# Minibinder variants against a cell wall hydrolase SleB domain-containing protein

Target sequence: MARLKFCPLPGNVPMRLHLMLIGLTSALLAGPLYAADPAKAAVAEDKAAVLEEKVVEDAPPPRKAEKLTPGETQAVDPAGQAPLDDSITCLARTIYWEAKGADAKDMTAVASVVLNRLGHDGFPDTICAVVKQGVETKACQFSWWCDGRPDQVEEPQRYDVAKEIARKALNQQLKDPTGGALYFHDRTVRPDWAKAYRKTAQTTHFLFYKPNQTLAH

Starting binder sequence: MSSRERKRLERVIRRADQYLEGMRELVEAERRAGYTPEGIARFRRVYARRMAYLERHRELLSRSPEGREVAEFFERIMEGWYREVESA

Modelled complex:
């Protein structure tokens, strides 16, 4: 009931139209001038929030109507400049920055680790919180988020691929190549924590790990 | 309430808290930016999603005093931010 009040009552827009003289109908032309599709993006963002909840709650796979379509997904953050405020942007931006060479298996593996963390002990329940984890303690899980650089996309075609991977991951249409991994590192480094964990997979650029059962959390 | 239902309630409350923190950050960013048309439009989309979340879980939240307190607080804080942004 409360939601219906927000959509019908952005009164400032109708008042601005009244201030425009009869015959100045730029608001009527707004639809064609918005070649970006904000309504489709809003649908995608809403679907992604529900799909994210299903992952956390171990819910049955989504029905066809609940799934993200390619068109809906690509309508989200088309310039690669949006703040990290929706699950598609958060996941796709992470895939984009973490995957070193646009290898589809690397991208799928990064997406899988983010989703494997949802609702797991020691991790938050939202993709955006997982991606941003550690900011308050300065021990960020994804360094690209905390390094102070602009996180805006520089390669739009690679970002479009990252969004497609994010779509399939949220739809539960990708097989997890990481064996349920919660941690990973670039193959060129040897972090101390990896010694205490069980390696479960590797891809072109990454090694993947889970805690051992005797090493809780 | 069953053990499974209690675990669901705890997850819903934890996510609600995360959503409120995210909304606080969004509103603070809009205060700094001066409430641009693009920022207001983004706020409206995120606001709608978070209120839809509350509505999807209202029945579960109503089943305990803690859940009812969370729902009331969430709604009150979100309405306060909505009024702030819409009056900017």
């Amino acid at each position: 009931m409360a939601r219906l009040k927000f959509c019908p009552l952005p009164g400032n827009v109708p008042m601005r139209l009244h201030l425009m003289l009869i015959g100045l109908t730029s608001a009527l032309l707004a639809g064609p001038l918005y070649a970006a599709d904000p309504a489709k993006a809003a649908v995608a963002e809403d679907k992604a929030a529900v799909l994210e909840e299903k992952v956390v709650e171990d819910a049955p796979p989504p029905r066809k109507a609940e799934k993200l379509t390619p068109g809906e997904t690509q309508a989200v953050d088309p310039a690669g400049q949006a703040p990290l405020d929706d699950s598609i942007t958060c996941l796709a931006r992470t895939i984009y920055w973490e995957a070193k060479g646009a290898d589809a298996k690397d991208m799928t593996a990064v997406a899988s680790v983010v989703l494997n963390r949802l609702g797991h002990d020691g991790f938050p329940d939202t993709i955006c919180a997982v991606v941003k984890q550690g900011v308050e303690t300065k021990a960020c899980q994804f360094s690209w988020w905390c390094d102070g650089r602009p996180d805006q996309v520089e390669e739009p075609q690679r970002y479009d691929v990252a969004k497609e991977i994010a779509r399939k991951a949220l739809n539960q249409q990708l097989k997890d190549p990481t064996g349920g991994a919660l941690y990973f590192h670039d193959r060129t480094v040897r972090p101390d924590w990896a010694k205490a964990y069980r390696k479960t997979a590797q891809t072109t650029h990454f090694l993947f790990y889970k805690p051992n059962q005797t090493l809780a959390h | 309430m069953s053990s499974r239902e209690r675990k669901r309630l705890e997850r819903v409350i934890r996510r609600a808290d995360q959503y409120l923190e995210g909304m606080r950050e969004l509103v603070e960013a809009e205060r700094r930016a001066g409430y641009t048309p693009e920022g207001i439009a983004r706020f409206r989309r995120v606001y709608a999603r978070r209120m839809a979340y509350l509505e999807r879980h209202r029945e579960l939240l109503s089943r305990s005093p803690e859940g009812r307190e969370v729902a009331e607080f969430f709604e009150r804080i979100m309405e306060g931010w909505y009024r702030e942004v819409e009056s900017a």

All structures and outcomes here are computed rather than measured, with each change judged by how its predicted interface scores.

## Arginine 44 to methionine

Binder Arg44, in helix 2, has no consistent partner on the target. The methionine mutant is predicted to bind more weakly than the starting design, which remains the baseline. It cannot be placed reliably on the target, and the contacts do not explain why.

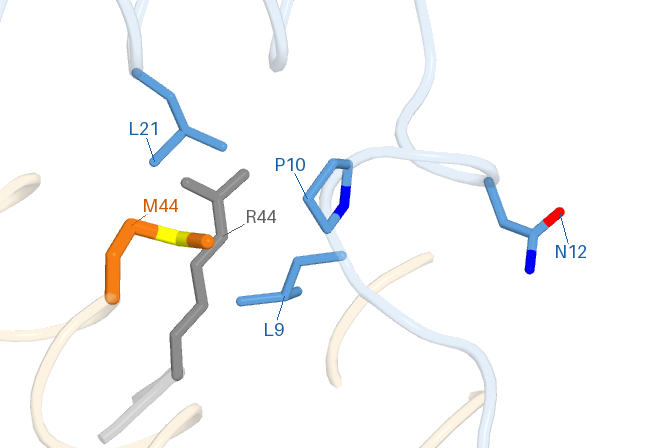
Arginine 44 (gray) to methionine (orange), with target Leu9, Pro10, Asn12 and Leu21 in blue. Dashes in these pictures mark polar contacts in a single prediction; a bond that most other predictions lack is treated as absent in the text.

## Arginine 11 to tryptophan

In helix 1, binder Arg11 grazes target Val56, Glu57 and Asp125. Tryptophan here is far inferior by the score. No dependable binding arrangement emerges, perhaps because a bulky neutral ring suits these acidic neighbors less than a flexible, positive side chain.

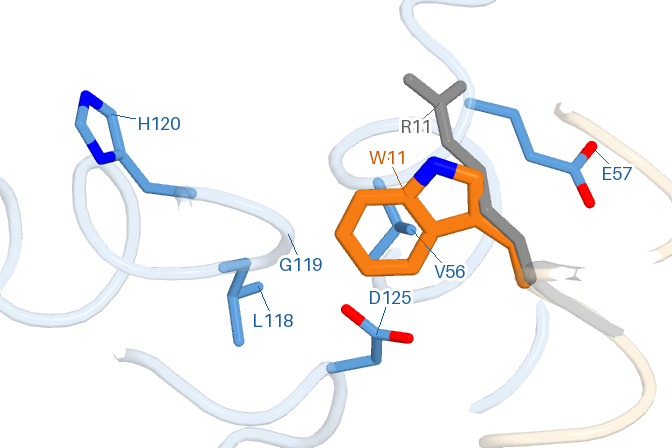
Arginine 11 to tryptophan, overlaid on the baseline pose near target Val56, Glu57 and Asp125.

## Glutamate 55 to tryptophan

Binder Glu55, in helix 2, only brushes target Arg3. With tryptophan, predicted binding is weaker than the baseline's. The mutant's placement is uncertain, which so faint a contact hardly explains.

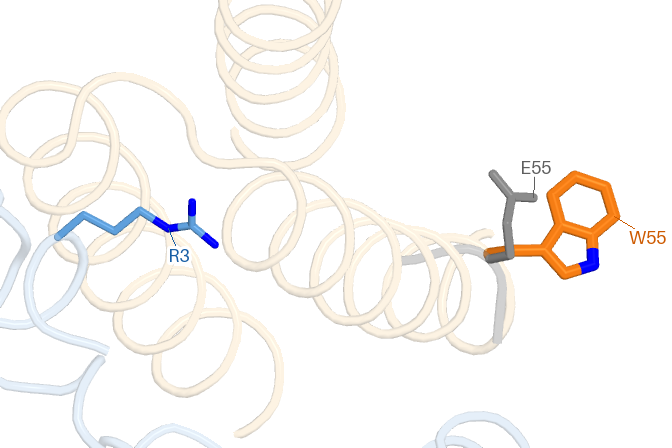
Glutamate 55 to tryptophan, with target Arg3.

## Arginine 49 to isoleucine

Binder Arg49, in helix 2, rests against target Glu45 and Asp46, forming a salt bridge with Glu45 and a hydrogen bond to the Asp85 backbone. The isoleucine mutant is predicted to bind far more tightly and becomes the baseline.

Ile49 keeps the packing without the polar bonds. The binder shifts so that its Gln18 meets target Thr126, its Leu26 meets target Asp85, and its Arg50 takes over the backbone hydrogen bond. The shorter side chain probably lets the helices seat better.

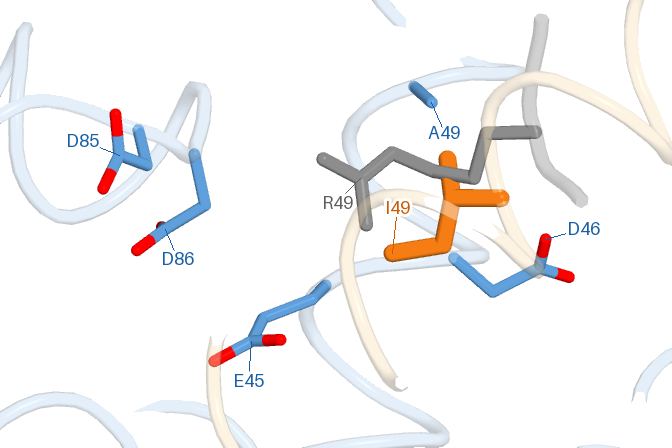
Arginine 49 to isoleucine, with target Glu45, Asp46 and Asp85.

## Arginine 15 to phenylalanine

Binder Arg15, in helix 1, lies against target Glu53 and Thr126 and hydrogen-bonds to the Asp125 backbone. The score rates phenylalanine far inferior to the baseline. The complex is poorly defined, plausibly because the ring cannot supply arginine's hydrogen bonding or charge.

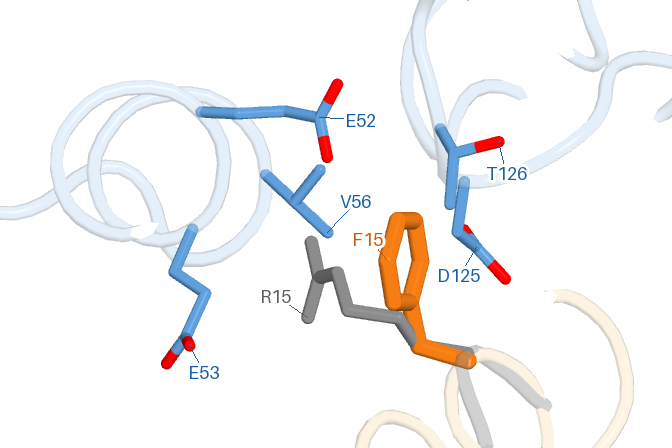
Arginine 15 to phenylalanine, overlaid on the baseline pose near target Glu53, Asp125 and Thr126.

## Glutamate 72 to lysine

This change reverses the charge of binder Glu72, a helix 3 residue without lasting target contact. Much weaker binding is predicted. The mutant lacks a reliable pose, for reasons the contacts do not reveal.

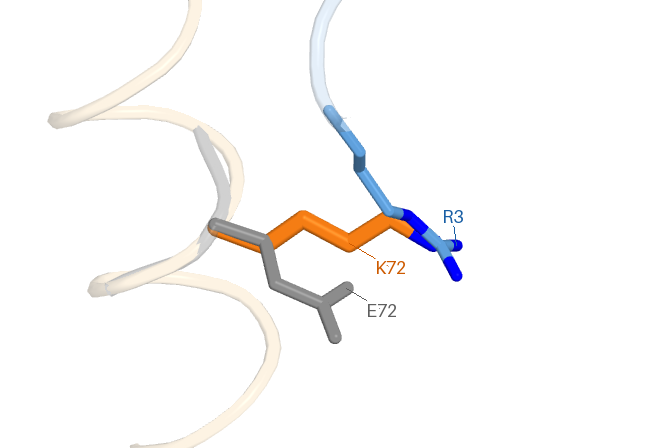
Glutamate 72 to lysine, overlaid on the baseline pose with target Arg3.

## Arginine 14 to isoleucine

Binder Arg14, in helix 1, leans on target Asp125 and forms a salt bridge with it. The isoleucine mutant is far inferior by the score. Its position on the target is unresolved, suggesting that the charge pair helps anchor the helix.

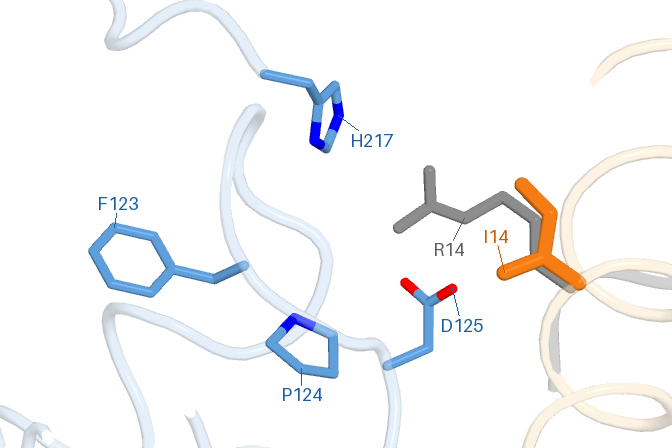
Arginine 14 to isoleucine, overlaid on the baseline pose near target Pro124 and Asp125.

## Glutamate 55 to tyrosine

In the current baseline, binder Glu55 has no regular target partner. The tyrosine mutant is predicted to bind far more weakly. Tyr55 finds no partner either, but the binder moves and its Arg42 loses packing against target Asp85. Since tryptophan also scores poorly here, the position may prefer an acidic side chain to an aromatic one.

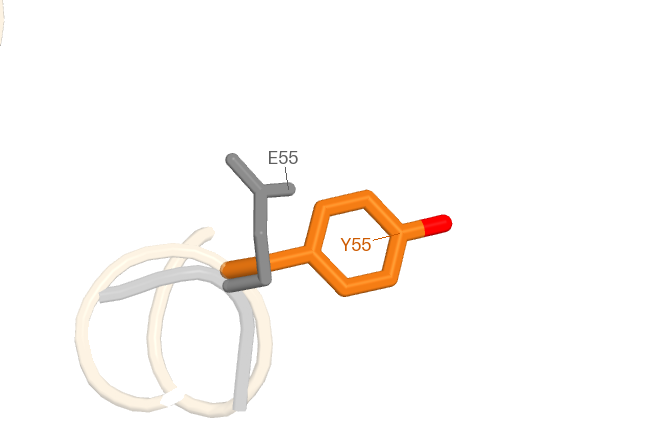
Glutamate 55 to tyrosine, with the baseline binder overlaid on the mutant's pose and no target residue nearby.

## Tyrosine 82 to arginine

Binder Tyr82, in helix 3, does not consistently touch the target. Arginine makes the design far inferior by the score. The pose changes without Arg82 gaining a stable contact, leaving the cause unclear.

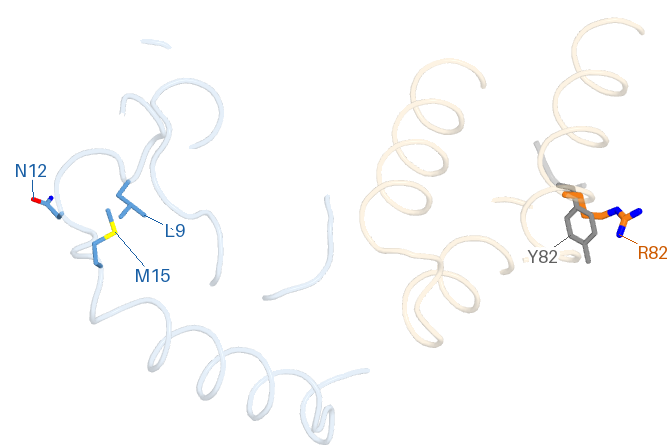
Tyrosine 82 to arginine, with target Leu9, Asn12 and Met15.

## Arginine 56 to histidine

From helix 2, binder Arg56 forms a salt bridge with target Glu53. The histidine mutant is expected to bind much more weakly than the baseline. No trustworthy pose results, probably because histidine, shorter and mostly neutral, cannot maintain the bridge.

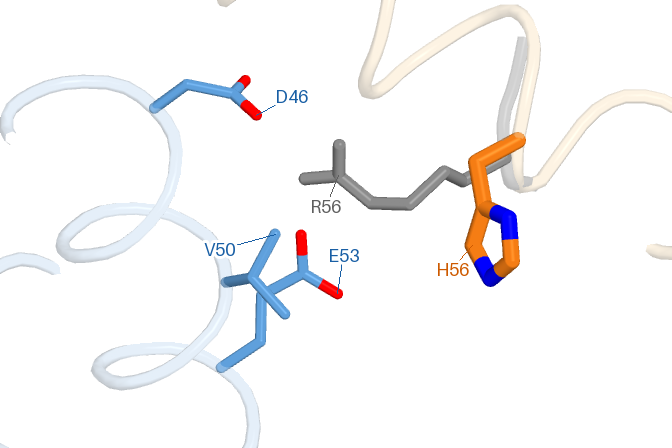
Arginine 56 to histidine, overlaid on the baseline pose near target Asp46, Val50 and Glu53.

## Glutamate 79 to glycine

Binder Glu79, in helix 3, touches target Phe6 in the starting design but has no persistent contact in the baseline. By the score, glycine is far inferior. Gly79 also lacks a partner, and binder Arg42 loses its packing against target Asp85 as the pose alters. Glycine's flexibility may loosen the helix.

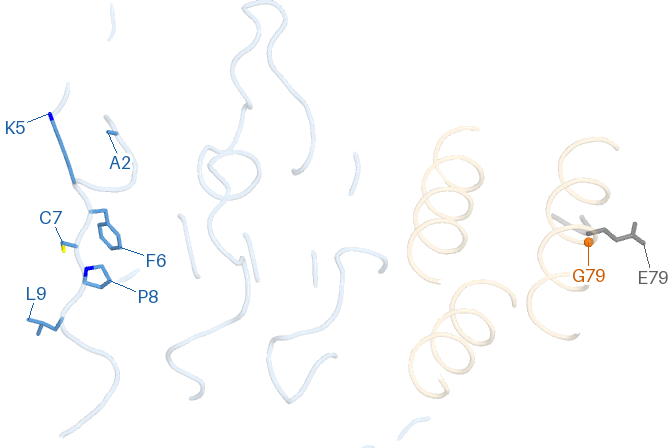
Glutamate 79 to glycine, with target Lys5, Phe6 and Cys7.

## Alanine 29 to arginine

Binder Ala29, in helix 1, makes no sustained contact with the target. With arginine, the design is predicted to bind more tightly, and this change joins Ile49 in the baseline. In an adjusted pose, Arg29 lies against target Pro83 and forms a salt bridge with Asp85. Its length and charge likely bring this loop within reach.

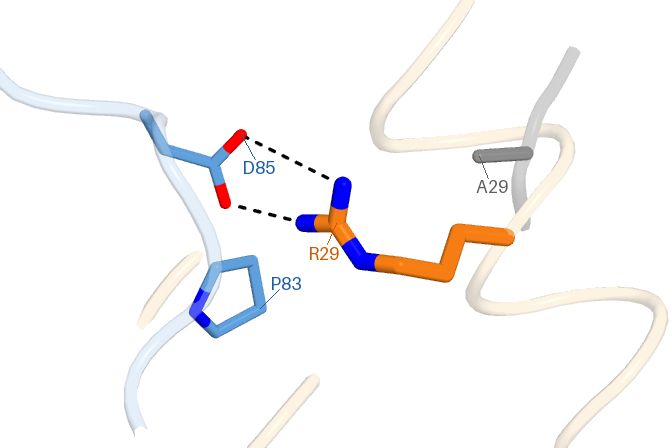
Alanine 29 to arginine, with target Pro83 and Asp85.

## Arginine 58 to histidine

Binder Arg58, in helix 2, lacks a stable target partner. The histidine mutant scores as far inferior to the baseline. His58 has no partner either, so the effect appears indirect. The binder moves, and although its Arg56 gains a salt bridge to target Asp46, its Arg15 loses packing and hydrogen bonding with target Asp125, and its Tyr53 leaves target Glu53.

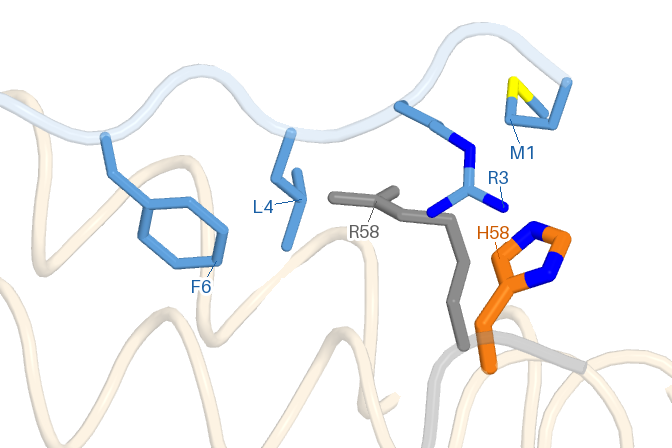
Arginine 58 to histidine, with target Met1, Arg3, Leu4 and Phe6.

## Arginine 29 to tyrosine

Binder Arg29 touches target Pro83 and pairs with Asp85. Tyrosine in its place is predicted to weaken binding greatly. The mutant has no well-defined placement. Like alanine, tyrosine lacks the positive charge that seems to suit this loop.

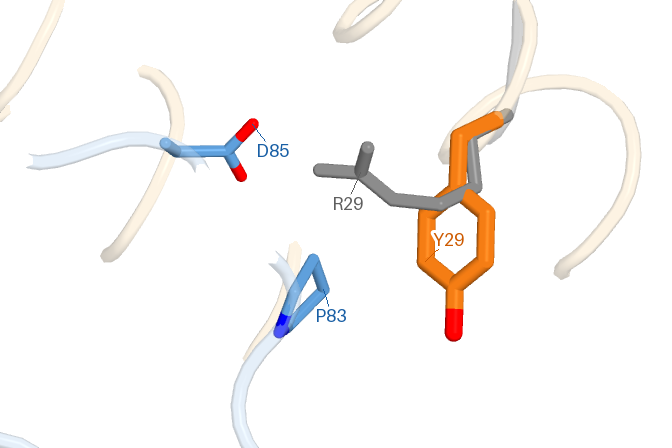
Arginine 29 to tyrosine, overlaid on the baseline pose near target Pro83 and Asp85.

## Arginine 15 to phenylalanine, with Arg29 present

Binder Arg15 now forms a salt bridge with target Glu52, contacts Glu53, Asp125 and Thr126, and hydrogen-bonds to the Asp125 backbone. Phenylalanine is again far inferior by the score. This time the ring settles against target Val56, Asp125 and Thr126 in a shifted pose, but packing apparently cannot replace the polar bonds.

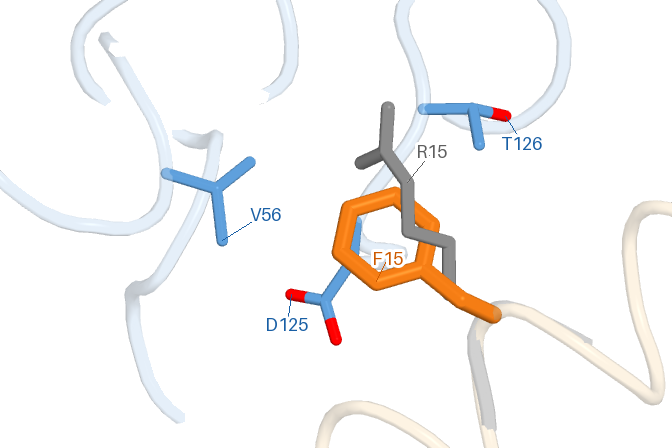
Arginine 15 to phenylalanine, with the baseline binder overlaid on the mutant's pose near target Val56, Asp125 and Thr126.

## Tyrosine 53 to phenylalanine

This change removes the hydroxyl of binder Tyr53, which sits against target Glu53 from helix 2. The mutant is superior by the score and is kept.

Phe53 only skims Glu53, and the binder repositions. Its Tyr19 gains a hydrogen bond to target Glu52, while its Arg15 switches its salt bridge from target Glu52 to Glu57 and gives up the Asp125 backbone bond. The gain probably comes from this rearrangement more than from the ring's own contact.

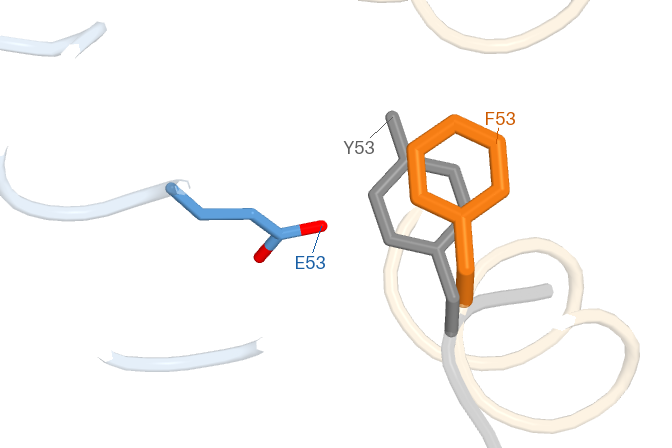
Tyrosine 53 to phenylalanine, with target Glu53.

## The design with Arg29, Ile49 and Phe53

The best design combines arginine 49 to isoleucine, alanine 29 to arginine and tyrosine 53 to phenylalanine. Its interface is modelled with confidence, and it is predicted to bind far more tightly than the start.

Final binder sequence: MSSRERKRLERVIRRADQYLEGMRELVERERRAGYTPEGIARFRRVYAIRMAFLERHRELLSRSPEGREVAEFFERIMEGWYREVESA

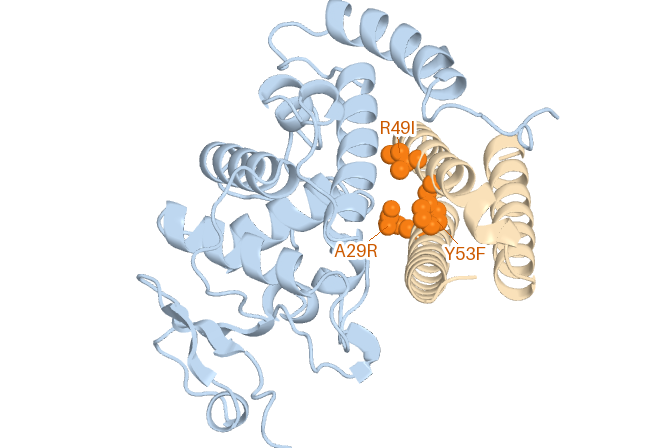
The final complex, with the target pale blue, the binder pale orange and the changed side chains as orange spheres.

## What this target wants from a binder

The predictions favor arginines on binder helices 1 and 2 facing a largely acidic site. In binder-to-target order, Arg14 pairs with Asp125, Arg15 with Glu57, Arg29 with Asp85 and Arg56 with Glu53, and every replacement tried for these arginines is far inferior by the score. Binder Arg42, Arg45 and Glu25 add salt bridges to target Asp85, Glu45 and Lys132, respectively. Binder Gln18, Tyr19 and His57 supply hydrogen bonds, and Leu26 adds packing, though none of these supporting positions is varied.

Positive charge is not preferred everywhere. Binder position 49 favors compact, nonpolar isoleucine over arginine despite its acidic neighbors, and position 53 favors phenylalanine over tyrosine. The predictions argue against the aromatic replacements tried at binder positions 11, 15, 29 and 55, and against glycine at 79. They also favor keeping binder Arg44, Arg58, Glu72 and Tyr82, since a residue without stable target contact is not necessarily free to change.